Mutating a minibinder against a DUF3830 family protein from Bacillota

Target sequence: MDTYILEFEKGGTFEVHFLEDQAPKTAAAFQKALPLEGGCLQARFSGDEFFFGAPVAVDDENRIPPYEGAIAFNCDPQWQAVCIYYGSTIESGGEYYNLFAEIRDNLEELHNVGLRIWKEGEEKVKFRKK

Starting binder: MTLEEVEEEIEYLRRTARRQKREGDGSRRNKRLIRNALLFLADEYEDELEASGKISVEDVIREAEELVQ

Backbone model:
Amino acid sequence: MDTYILEFEKGGTFEVHFLEDQAPKTAAAFQKALPLEGGCLQARFSGDEFFFGAPVAVDDENRIPPYEGAIAFNCDPQWQAVCIYYGSTIESGGEYYNLFAEIRDNLEELHNVGLRIWKEGEEKVKFRKK
Amino acid sequence: MTLEEVEEEIEYLRRTARRQKREGDGSRRNKRLIRNALLFLADEYEDELEASGKISVEDVIREAEELVQ
């Protein structure tokens, strides 16, 4: 049984669940690309969201509204951003992104990580198979 | 976003970029994402930012473009 996690450099580890039914190609691409590392930045123009870049090339397959705990990928080659939603969401520019995974547990802790990234700045994250 | 929130977001991104430049830090991908976010905010809120006068839109665009050079 494979377990995937997001580990934040200042604390917080979250199990990631791929949406194999809704985004099978994206899930497979990320599983192949892991481990990944990035610097998380706030994106308040999308609401309670932070993002980091990942060198993954996929097309949209599940563009649906995000929710708390959702993980989406902005597939635009200029962005290639893994978007993590940790609370209230805003449709940035009327766009939804390619939702491919989610965090199901410890969402209150995830929310606190998001607030920390806003308060303290860029924070490194590791996305990996456990 | 309120204008105050836009101004805070821009300053957050500028501080991140300046720290990375000073320390020789930050990946090329991360700098591109900062640039993209700054350009989006400058474009989306140009009129409000110009009316406010607290942030020079021209300076924001210049700094963003310098990140990827």
């Amino acid at each position: 049984m494979d377990t995937y996690i997001l580990e934040f450099e200042k604390g917080g580890t979250f199990e990631v669940h791929f949406l194999e039914d809704q985004a099978p190609k994206t899930a497979a691409a990320f599983q192949k690309a892991l481990p990944l590392e990035g610097g998380c930045l706030q994106a308040r123009f999308s609401g309670d969201e932070f993002f980091f870049g990942a060198p993954v090339a996929v097309d949209d397959e599940n563009r649906i509204p995000p929710y708390e705990g959702a993980i989406a990928f902005n597939c635009d080659p200029q962005w290639q951003a893994v978007c993590i939603y940790y609370g209230s969401t805003i449709e940035s520019g009327g766009e939804y992104y390619n939702l491919f995974a989610e965090i199901r547990d410890n969402l209150e802790e995830l929310h606190n990580v998001g607030l920390r990234i806003w308060k303290e700045g860029e924070e490194k994250v590791k996305f990996r198979k456990k | 976003m309120t204008l105050e929130e836009v101004e805070e977001e821009i300053e957050y991104l500028r501080r991140t970029a300046r720290r990375q430049k000073r320390e020789g830090d930050g990946s090329r991908r991360n700098k591109r994402l900062i640039r993209n976010a700054l350009l989006f905010l400058a474009d989306e809120y140009e009129d409000e930012l110009e009316a406010s006068g607290k942030i020079s839109v021209e300076d924001v665009i210049r700094e963003a473009e310098e990140l990827v050079q």

All structures and binding effects here were computed, and none was measured.

In round 1, the binder mutations Glu9 to Met and Leu33 to Val were a large setback for predicted binding. Glu9 had rested against the target's Arg44 and Trp118, and Leu33 against its Phe51 and Trp79. The variant could not be placed reliably on the target, so its contacts offered no explanation.

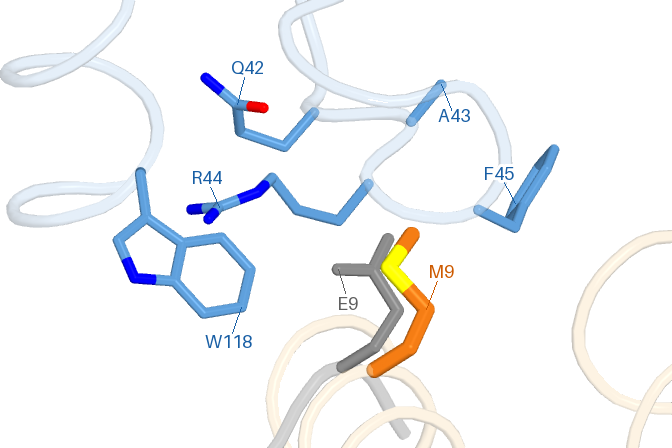
Glu9 to Met near target Arg44 and Trp118, with the old side chain gray, the new one orange and target residues blue. The close-ups each come from a single predicted structure, whose polar contacts are dashed; some don't hold up in repeat predictions, and the text doesn't count them.

Binding-wise, the round 2 variant, Glu8 to Leu with Gln20 to His, was predicted to be improved. Leu8 gave up a salt bridge to target Arg44 and made no lasting contact, while His20 kept the hydrogen bond to target Glu122. The binder's Glu5 also let go of Arg44, so those salt bridges appeared dispensable. New packing of binder Asn30 on target Gly39 and binder Leu33 on target Phe52 may have helped. This variant became the parent.

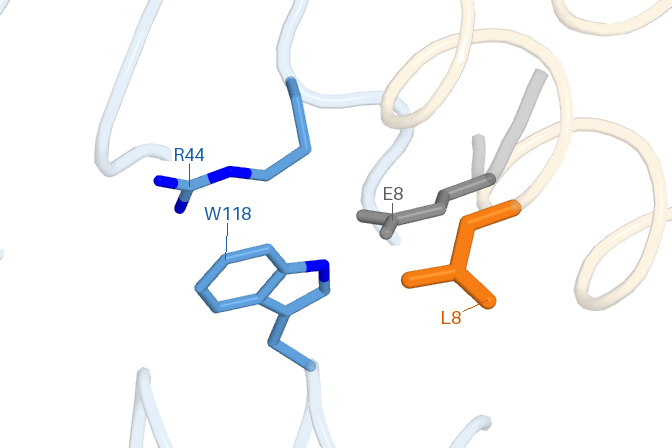
Glu8 to Leu, with target Arg44 and Trp118.

Introducing Arg29 to Ile and Asn36 to Ile in round 3 sharply lowered predicted binding. Arg29 had lain along the target's Gly53, Ala54 and Pro55 and hydrogen bonded to its Gln80, while Asn36 had bonded to the backbone of target Gln78. Isoleucine's side chain can make neither bond, though no trustworthy complex emerged to test that explanation.

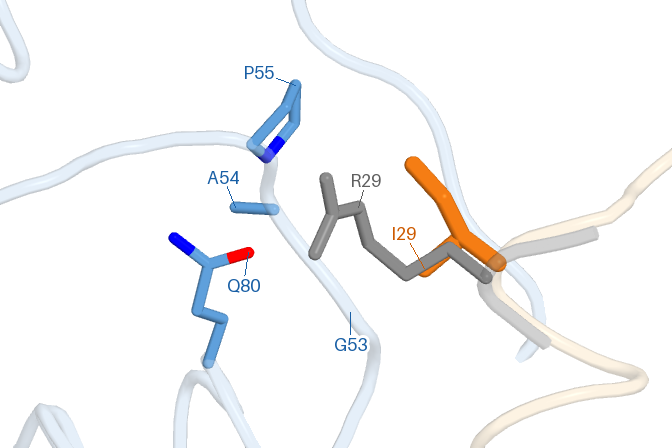
Arg29 to Ile, with target Gly53, Ala54, Pro55 and Gln80.

In round 4, Ala37 to Asp was a major setback for modelled binding. This alanine, on the binder's second helix, only grazed the target's Ala43, Phe45, Phe51 and Trp79. Aspartate pressed against both phenylalanines, probably burying a charge where nothing could compensate for the lost water.

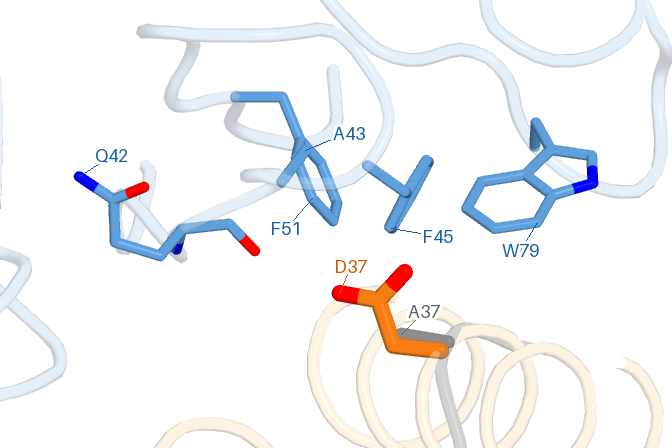
Ala37 to Asp, with target Phe45, Phe51 and Trp79.

The round 5 variant, Tyr12 to Ser with Leu33 to Met, was heavily impaired in predicted binding. Tyr12 had packed on target Trp118, whereas serine merely brushed Gly121. Met33 kept the target's Phe51 and Phe52 but traded Trp79 for Gly53 and Ala81. Either departure from a tryptophan could have been costly.

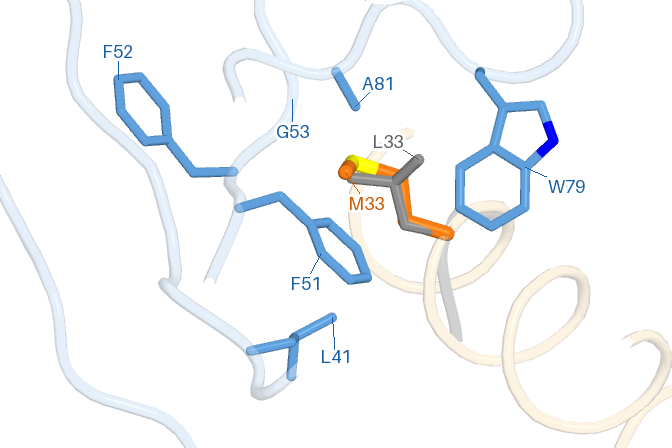
Leu33 to Met, with target Phe51, Phe52, Gly53, Trp79 and Ala81.

Introducing Ala37 to Ile in round 6 greatly lowered computed binding. Isoleucine packed on the target's Phe45, Phe51 and Trp79, which looks attractive for a hydrophobic residue. Together with the aspartate result, however, this suggested a space too tight for much more than a methyl group.

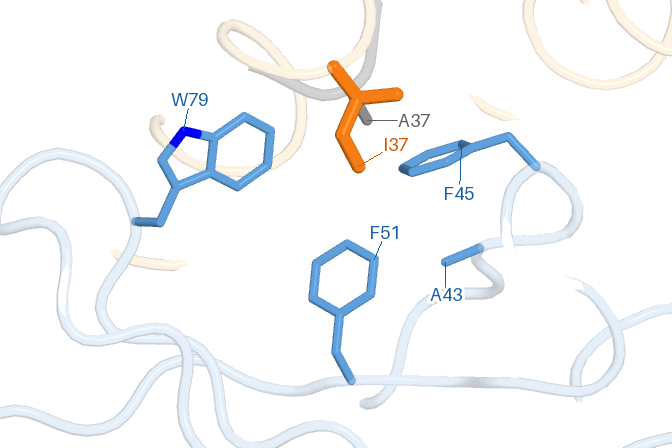
Ala37 to Ile, with target Ala43, Phe45, Phe51 and Trp79.

In round 7, Arg29 to Tyr with Phe40 to Ser was a severe setback for predicted binding. Tyr29 still covered target Gly53 to Pro55 but lost the hydrogen bond to Gln80, which the binder's Arg32 picked up. Ser40 abandoned target Phe45 and only skimmed Trp79. Stripping the hydrophobic cover from Phe45 was a plausible cause, although it was not tested alone.

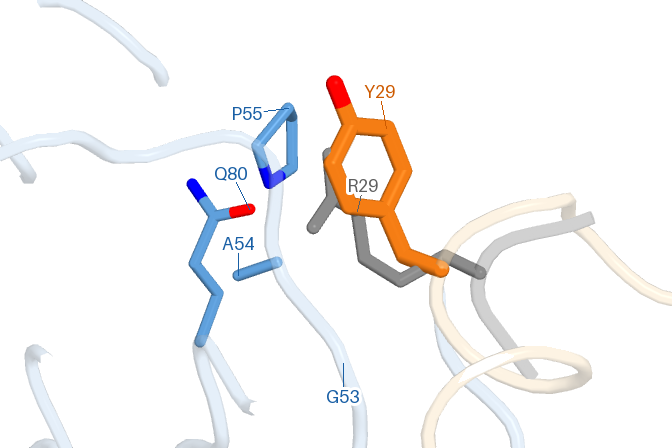
Arg29 to Tyr, with target Gly53, Ala54, Pro55 and Gln80.

For binding, the round 8 variant, Arg29 to Glu with Arg32 to Ala, was predicted to be badly impaired. Glu29 kept the packing but not the bond to target Gln80, and Ala32 hardly reached target Gln78, where the arginine had rested. Removing both arginines may have left nothing suitable to pair with Gln80.

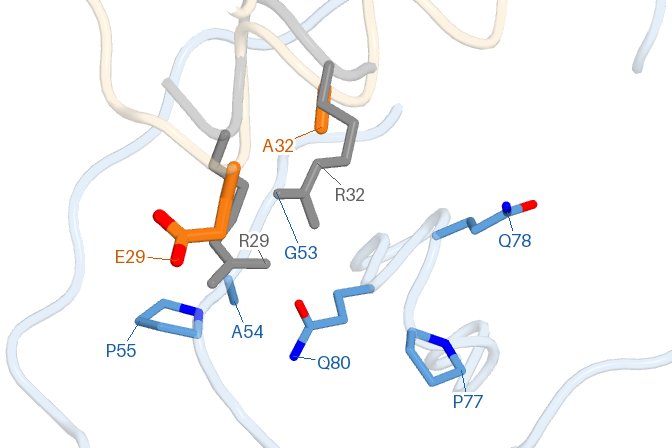
Arg29 to Glu and Arg32 to Ala, with target Gly53, Pro55, Gln78 and Gln80.

Introducing Asn30 to Thr in round 9 raised predicted binding. Asparagine had packed on target Gly39 and hydrogen bonded to Glu122, while threonine made only glancing contact with those two and the target's Leu41. The contacts did not explain the gain. Thr30 was carried into the new parent.

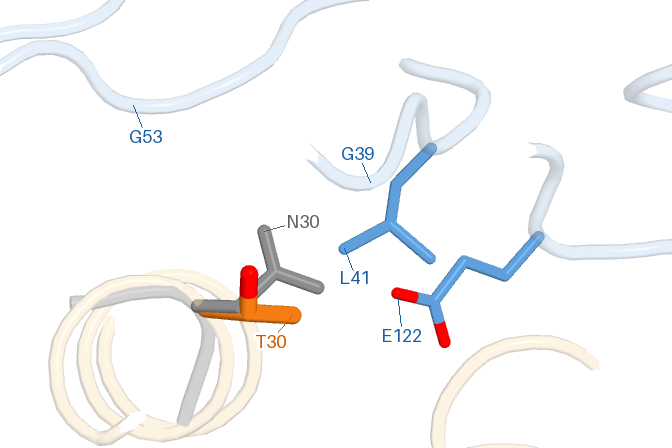
Asn30 to Thr, with target Gly39, Leu41 and Glu122.

In round 10, Glu9 to Leu with Leu33 to Ala was a large setback for computed binding. Position 9 shifted from the target's Arg44 and Phe45 to its Ala43 and Trp118, and the binder's Met1 lost Phe45 too. Ala33 still met target Phe51 and Trp79, but with much less side chain. Thinner packing at either aromatic site could have been responsible.

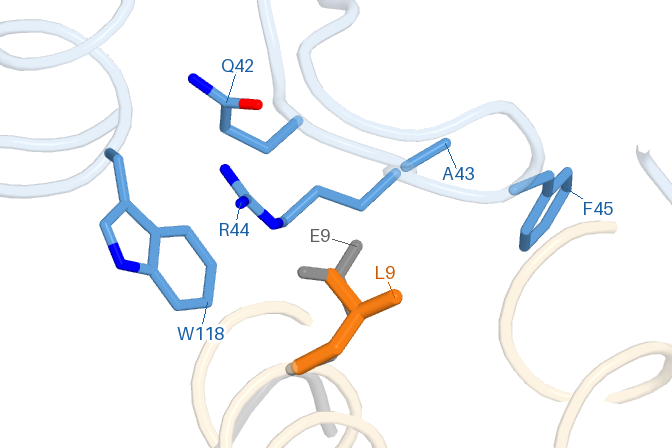
Glu9 to Leu, with target Ala43, Arg44, Phe45 and Trp118.

The round 11 variant, Arg29 to Ile alone, was impaired in modelled binding. Isoleucine retained target Gly53 and Pro55 but lost Ala54 and the bond to Gln80. Binder Arg32 again took up Gln80, so the shorter, branched side chain's poorer coverage of this stretch may have been the problem.

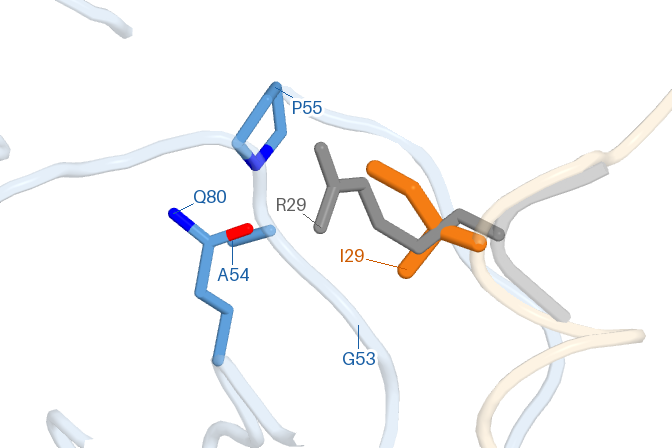
Arg29 to Ile, with target Gly53, Ala54, Pro55 and Gln80.

Introducing Leu33 to Val and Phe40 to Leu in round 12 steeply lowered predicted binding. Both shrank side chains that had faced target aromatics, Phe51 and Trp79 for the first and Phe45 for the second. As in the earlier Val33 variant, no dependable binding arrangement was found. That cast suspicion on valine without isolating it.

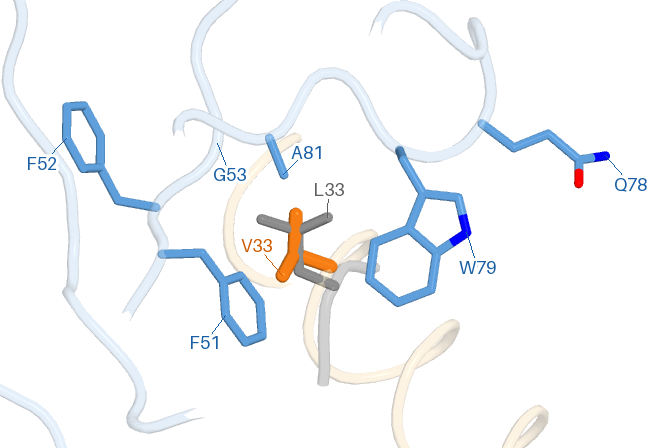
Leu33 to Val, with target Phe51 and Trp79.

In round 13, Tyr12 to Ile with Asn36 to Tyr was a major setback for predicted binding. In this parent, Tyr12 hydrogen bonded to the backbones of target Gln42 and Ile117 and packed on Gln42, Trp118 and Gly121. Ile12 touched only Lys119. Tyr36 stayed on target Trp79 but lost the bond to the Gln78 backbone. Polar anchoring thus disappeared from both helices, a likely contributor.

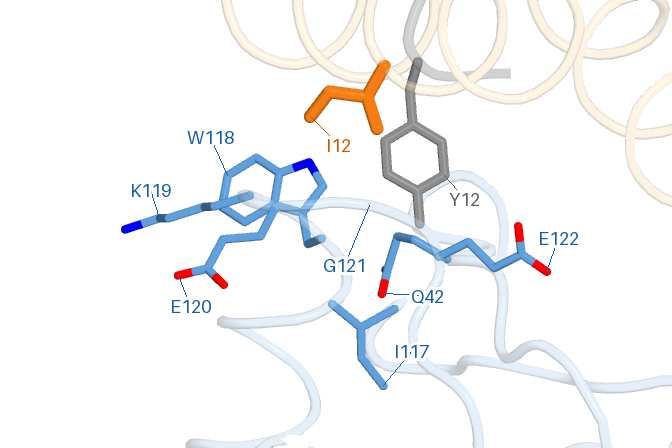
Tyr12 to Ile, with target Gln42, Ile117, Trp118, Lys119 and Gly121.

Binding-wise, the Arg19 to Asn variant of round 14 was predicted to be strongly impaired. Arginine had formed a salt bridge with target Glu122, and the short, neutral asparagine found no steady partner. Binder Leu8 also lost a contact it had by then made with target Trp118, and binder Thr16 left target Leu41, suggesting that the salt bridge helped seat the first helix.

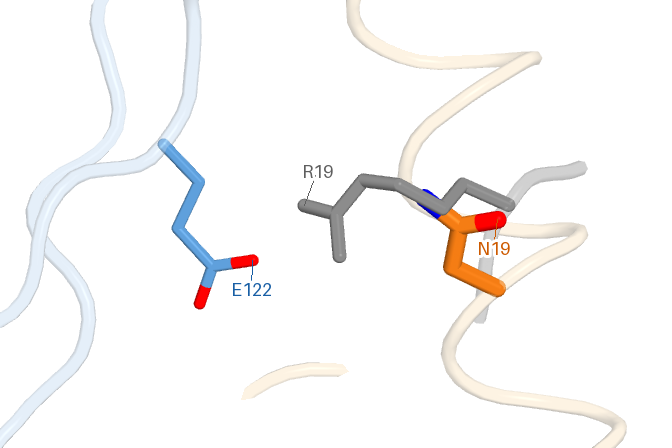
Arg19 to Asn, with target Glu122.

Introducing Arg29 to Ile and Asn36 to Leu in round 15 greatly lowered computed binding. Ile29 made the same contacts as it had alone. Leu36 packed on target Gln78 and Trp79 without the backbone hydrogen bond, and binder Tyr12 came away from target Gln42. The drop exceeded that for Ile29 alone, which pointed to a role for the Asn36 amide.

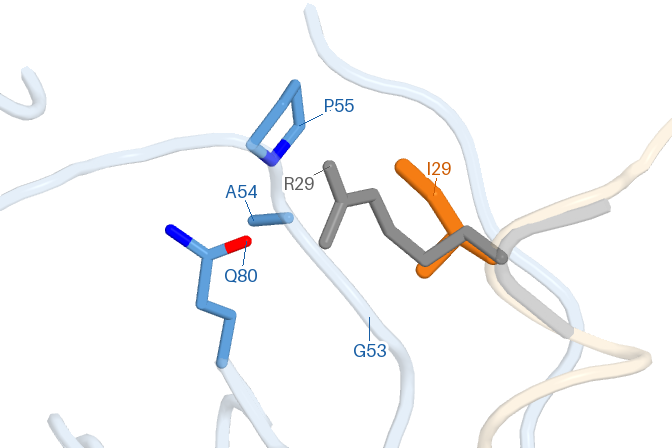
Arg29 to Ile, with target Gly53, Ala54, Pro55 and Gln80.

In round 16, the binder's Leu41 to Val was a setback for predicted binding. Valine still packed on target Phe45, but binder Tyr12 lost its bond to the target's Ile117 backbone and binder Thr16 lost the target's Leu41. The shorter side chain may have subtly changed how the helices sat.

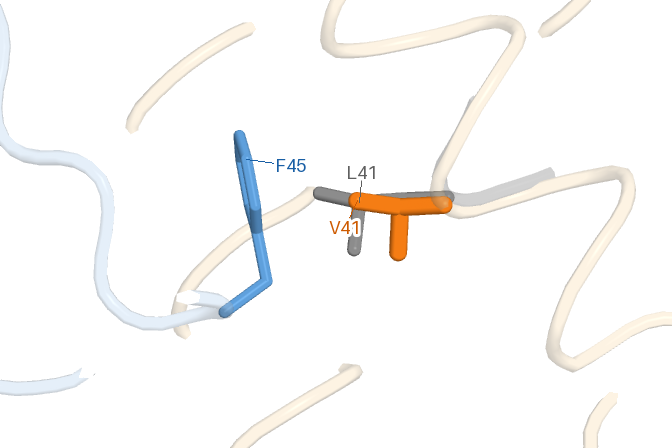
Binder Leu41 to Val, with target Phe45.

The round 17 variant, Tyr12 to Met with Arg29 to Tyr, was essentially unchanged in predicted binding. Met12 made neither of tyrosine's backbone bonds and settled on target Glu120 and Gly121. Tyr29 covered target Gly53 to Pro55, while binder Arg32 bonded to Gln80 and the Pro77 backbone, perhaps compensating. Neither original residue was therefore indispensable, but the parent was kept.

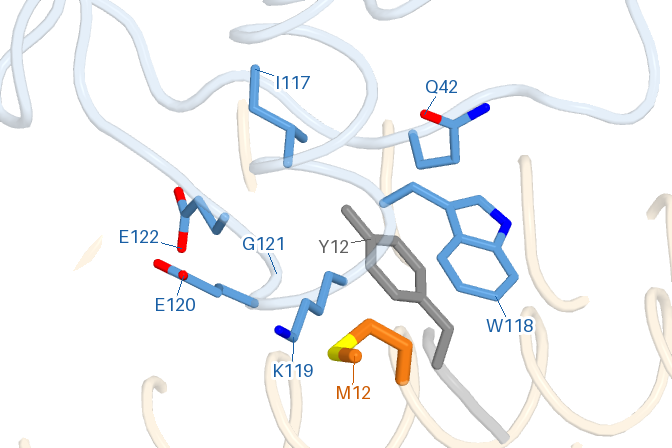
Tyr12 to Met, with target Gln42, Ile117, Trp118, Glu120 and Gly121.

Introducing Thr16 to Ile and Phe40 to Met in round 18 raised predicted binding. Ile16 kept the contacts with target Leu41 and Glu122 and added Gly121, while Met40 stayed on target Phe45. A larger nonpolar residue at 16 plausibly filled its site better, and flexible methionine may have suited the ring, but their shares could not be separated. Both were kept.

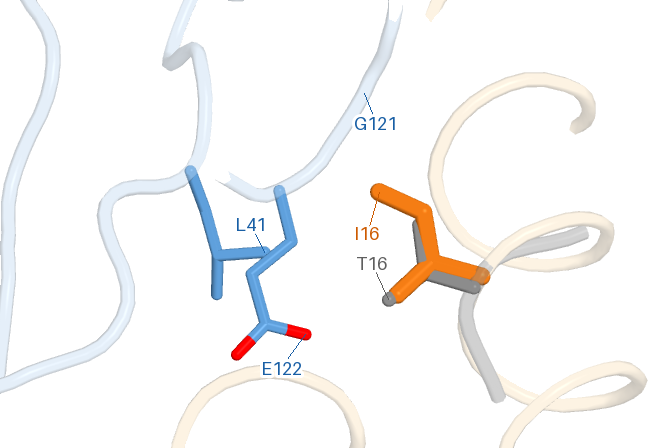
Thr16 to Ile, with target Leu41, Gly121 and Glu122.

That variant was the best overall, combining Leu8, Ile16, His20, Thr30 and Met40. Its interface was modelled with confidence, and its predicted binding was far better than the starting design's.

Final binder: MTLEEVELEIEYLRRIARRHKREGDGSRRTKRLIRNALLMLADEYEDELEASGKISVEDVIREAEELVQ

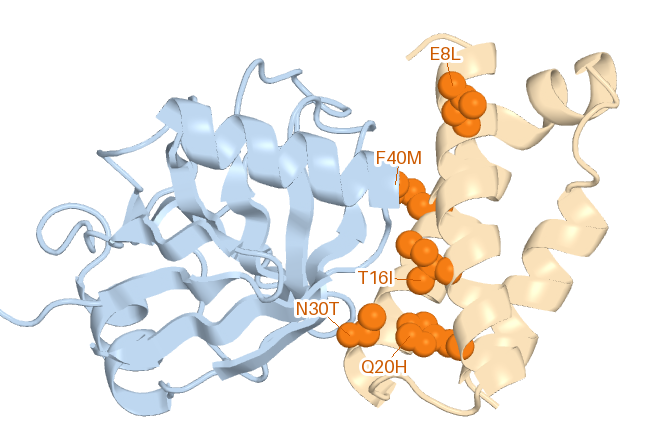
The whole final complex, with the target pale blue, the binder pale orange and side chains that differ from the start as orange spheres.

The predictions favored a close hydrophobic fit between the binder's second helix and the target's Phe45, Phe51 and Trp79. That meant leucine at binder positions 33 and 41, a sizeable nonpolar residue such as methionine at 40, and small alanine at 37, where both charge and bulk fared poorly. Beside this patch, they favored Asn36 bonding to the target's Gln78 backbone, threonine at 30, arginine or possibly tyrosine at 29 along target Gly53 to Pro55, and an arginine within reach of target Gln80.

On the first helix, the predictions favored Arg19 paired with target Glu122, with His20 bonding to the same residue and Ile16 against target Leu41. Tyr12 linked the target's Gln42 and Ile117 backbones, though methionine was tolerated alongside Tyr29. Glu9 was best left in place, with the caveat that it was only changed together with Leu33, whereas the salt bridges from positions 5 and 8 to target Arg44 were expendable. The changes to avoid were removing Arg19, enlarging Ala37, shortening the leucines and swapping Asn36 for a hydrophobic residue.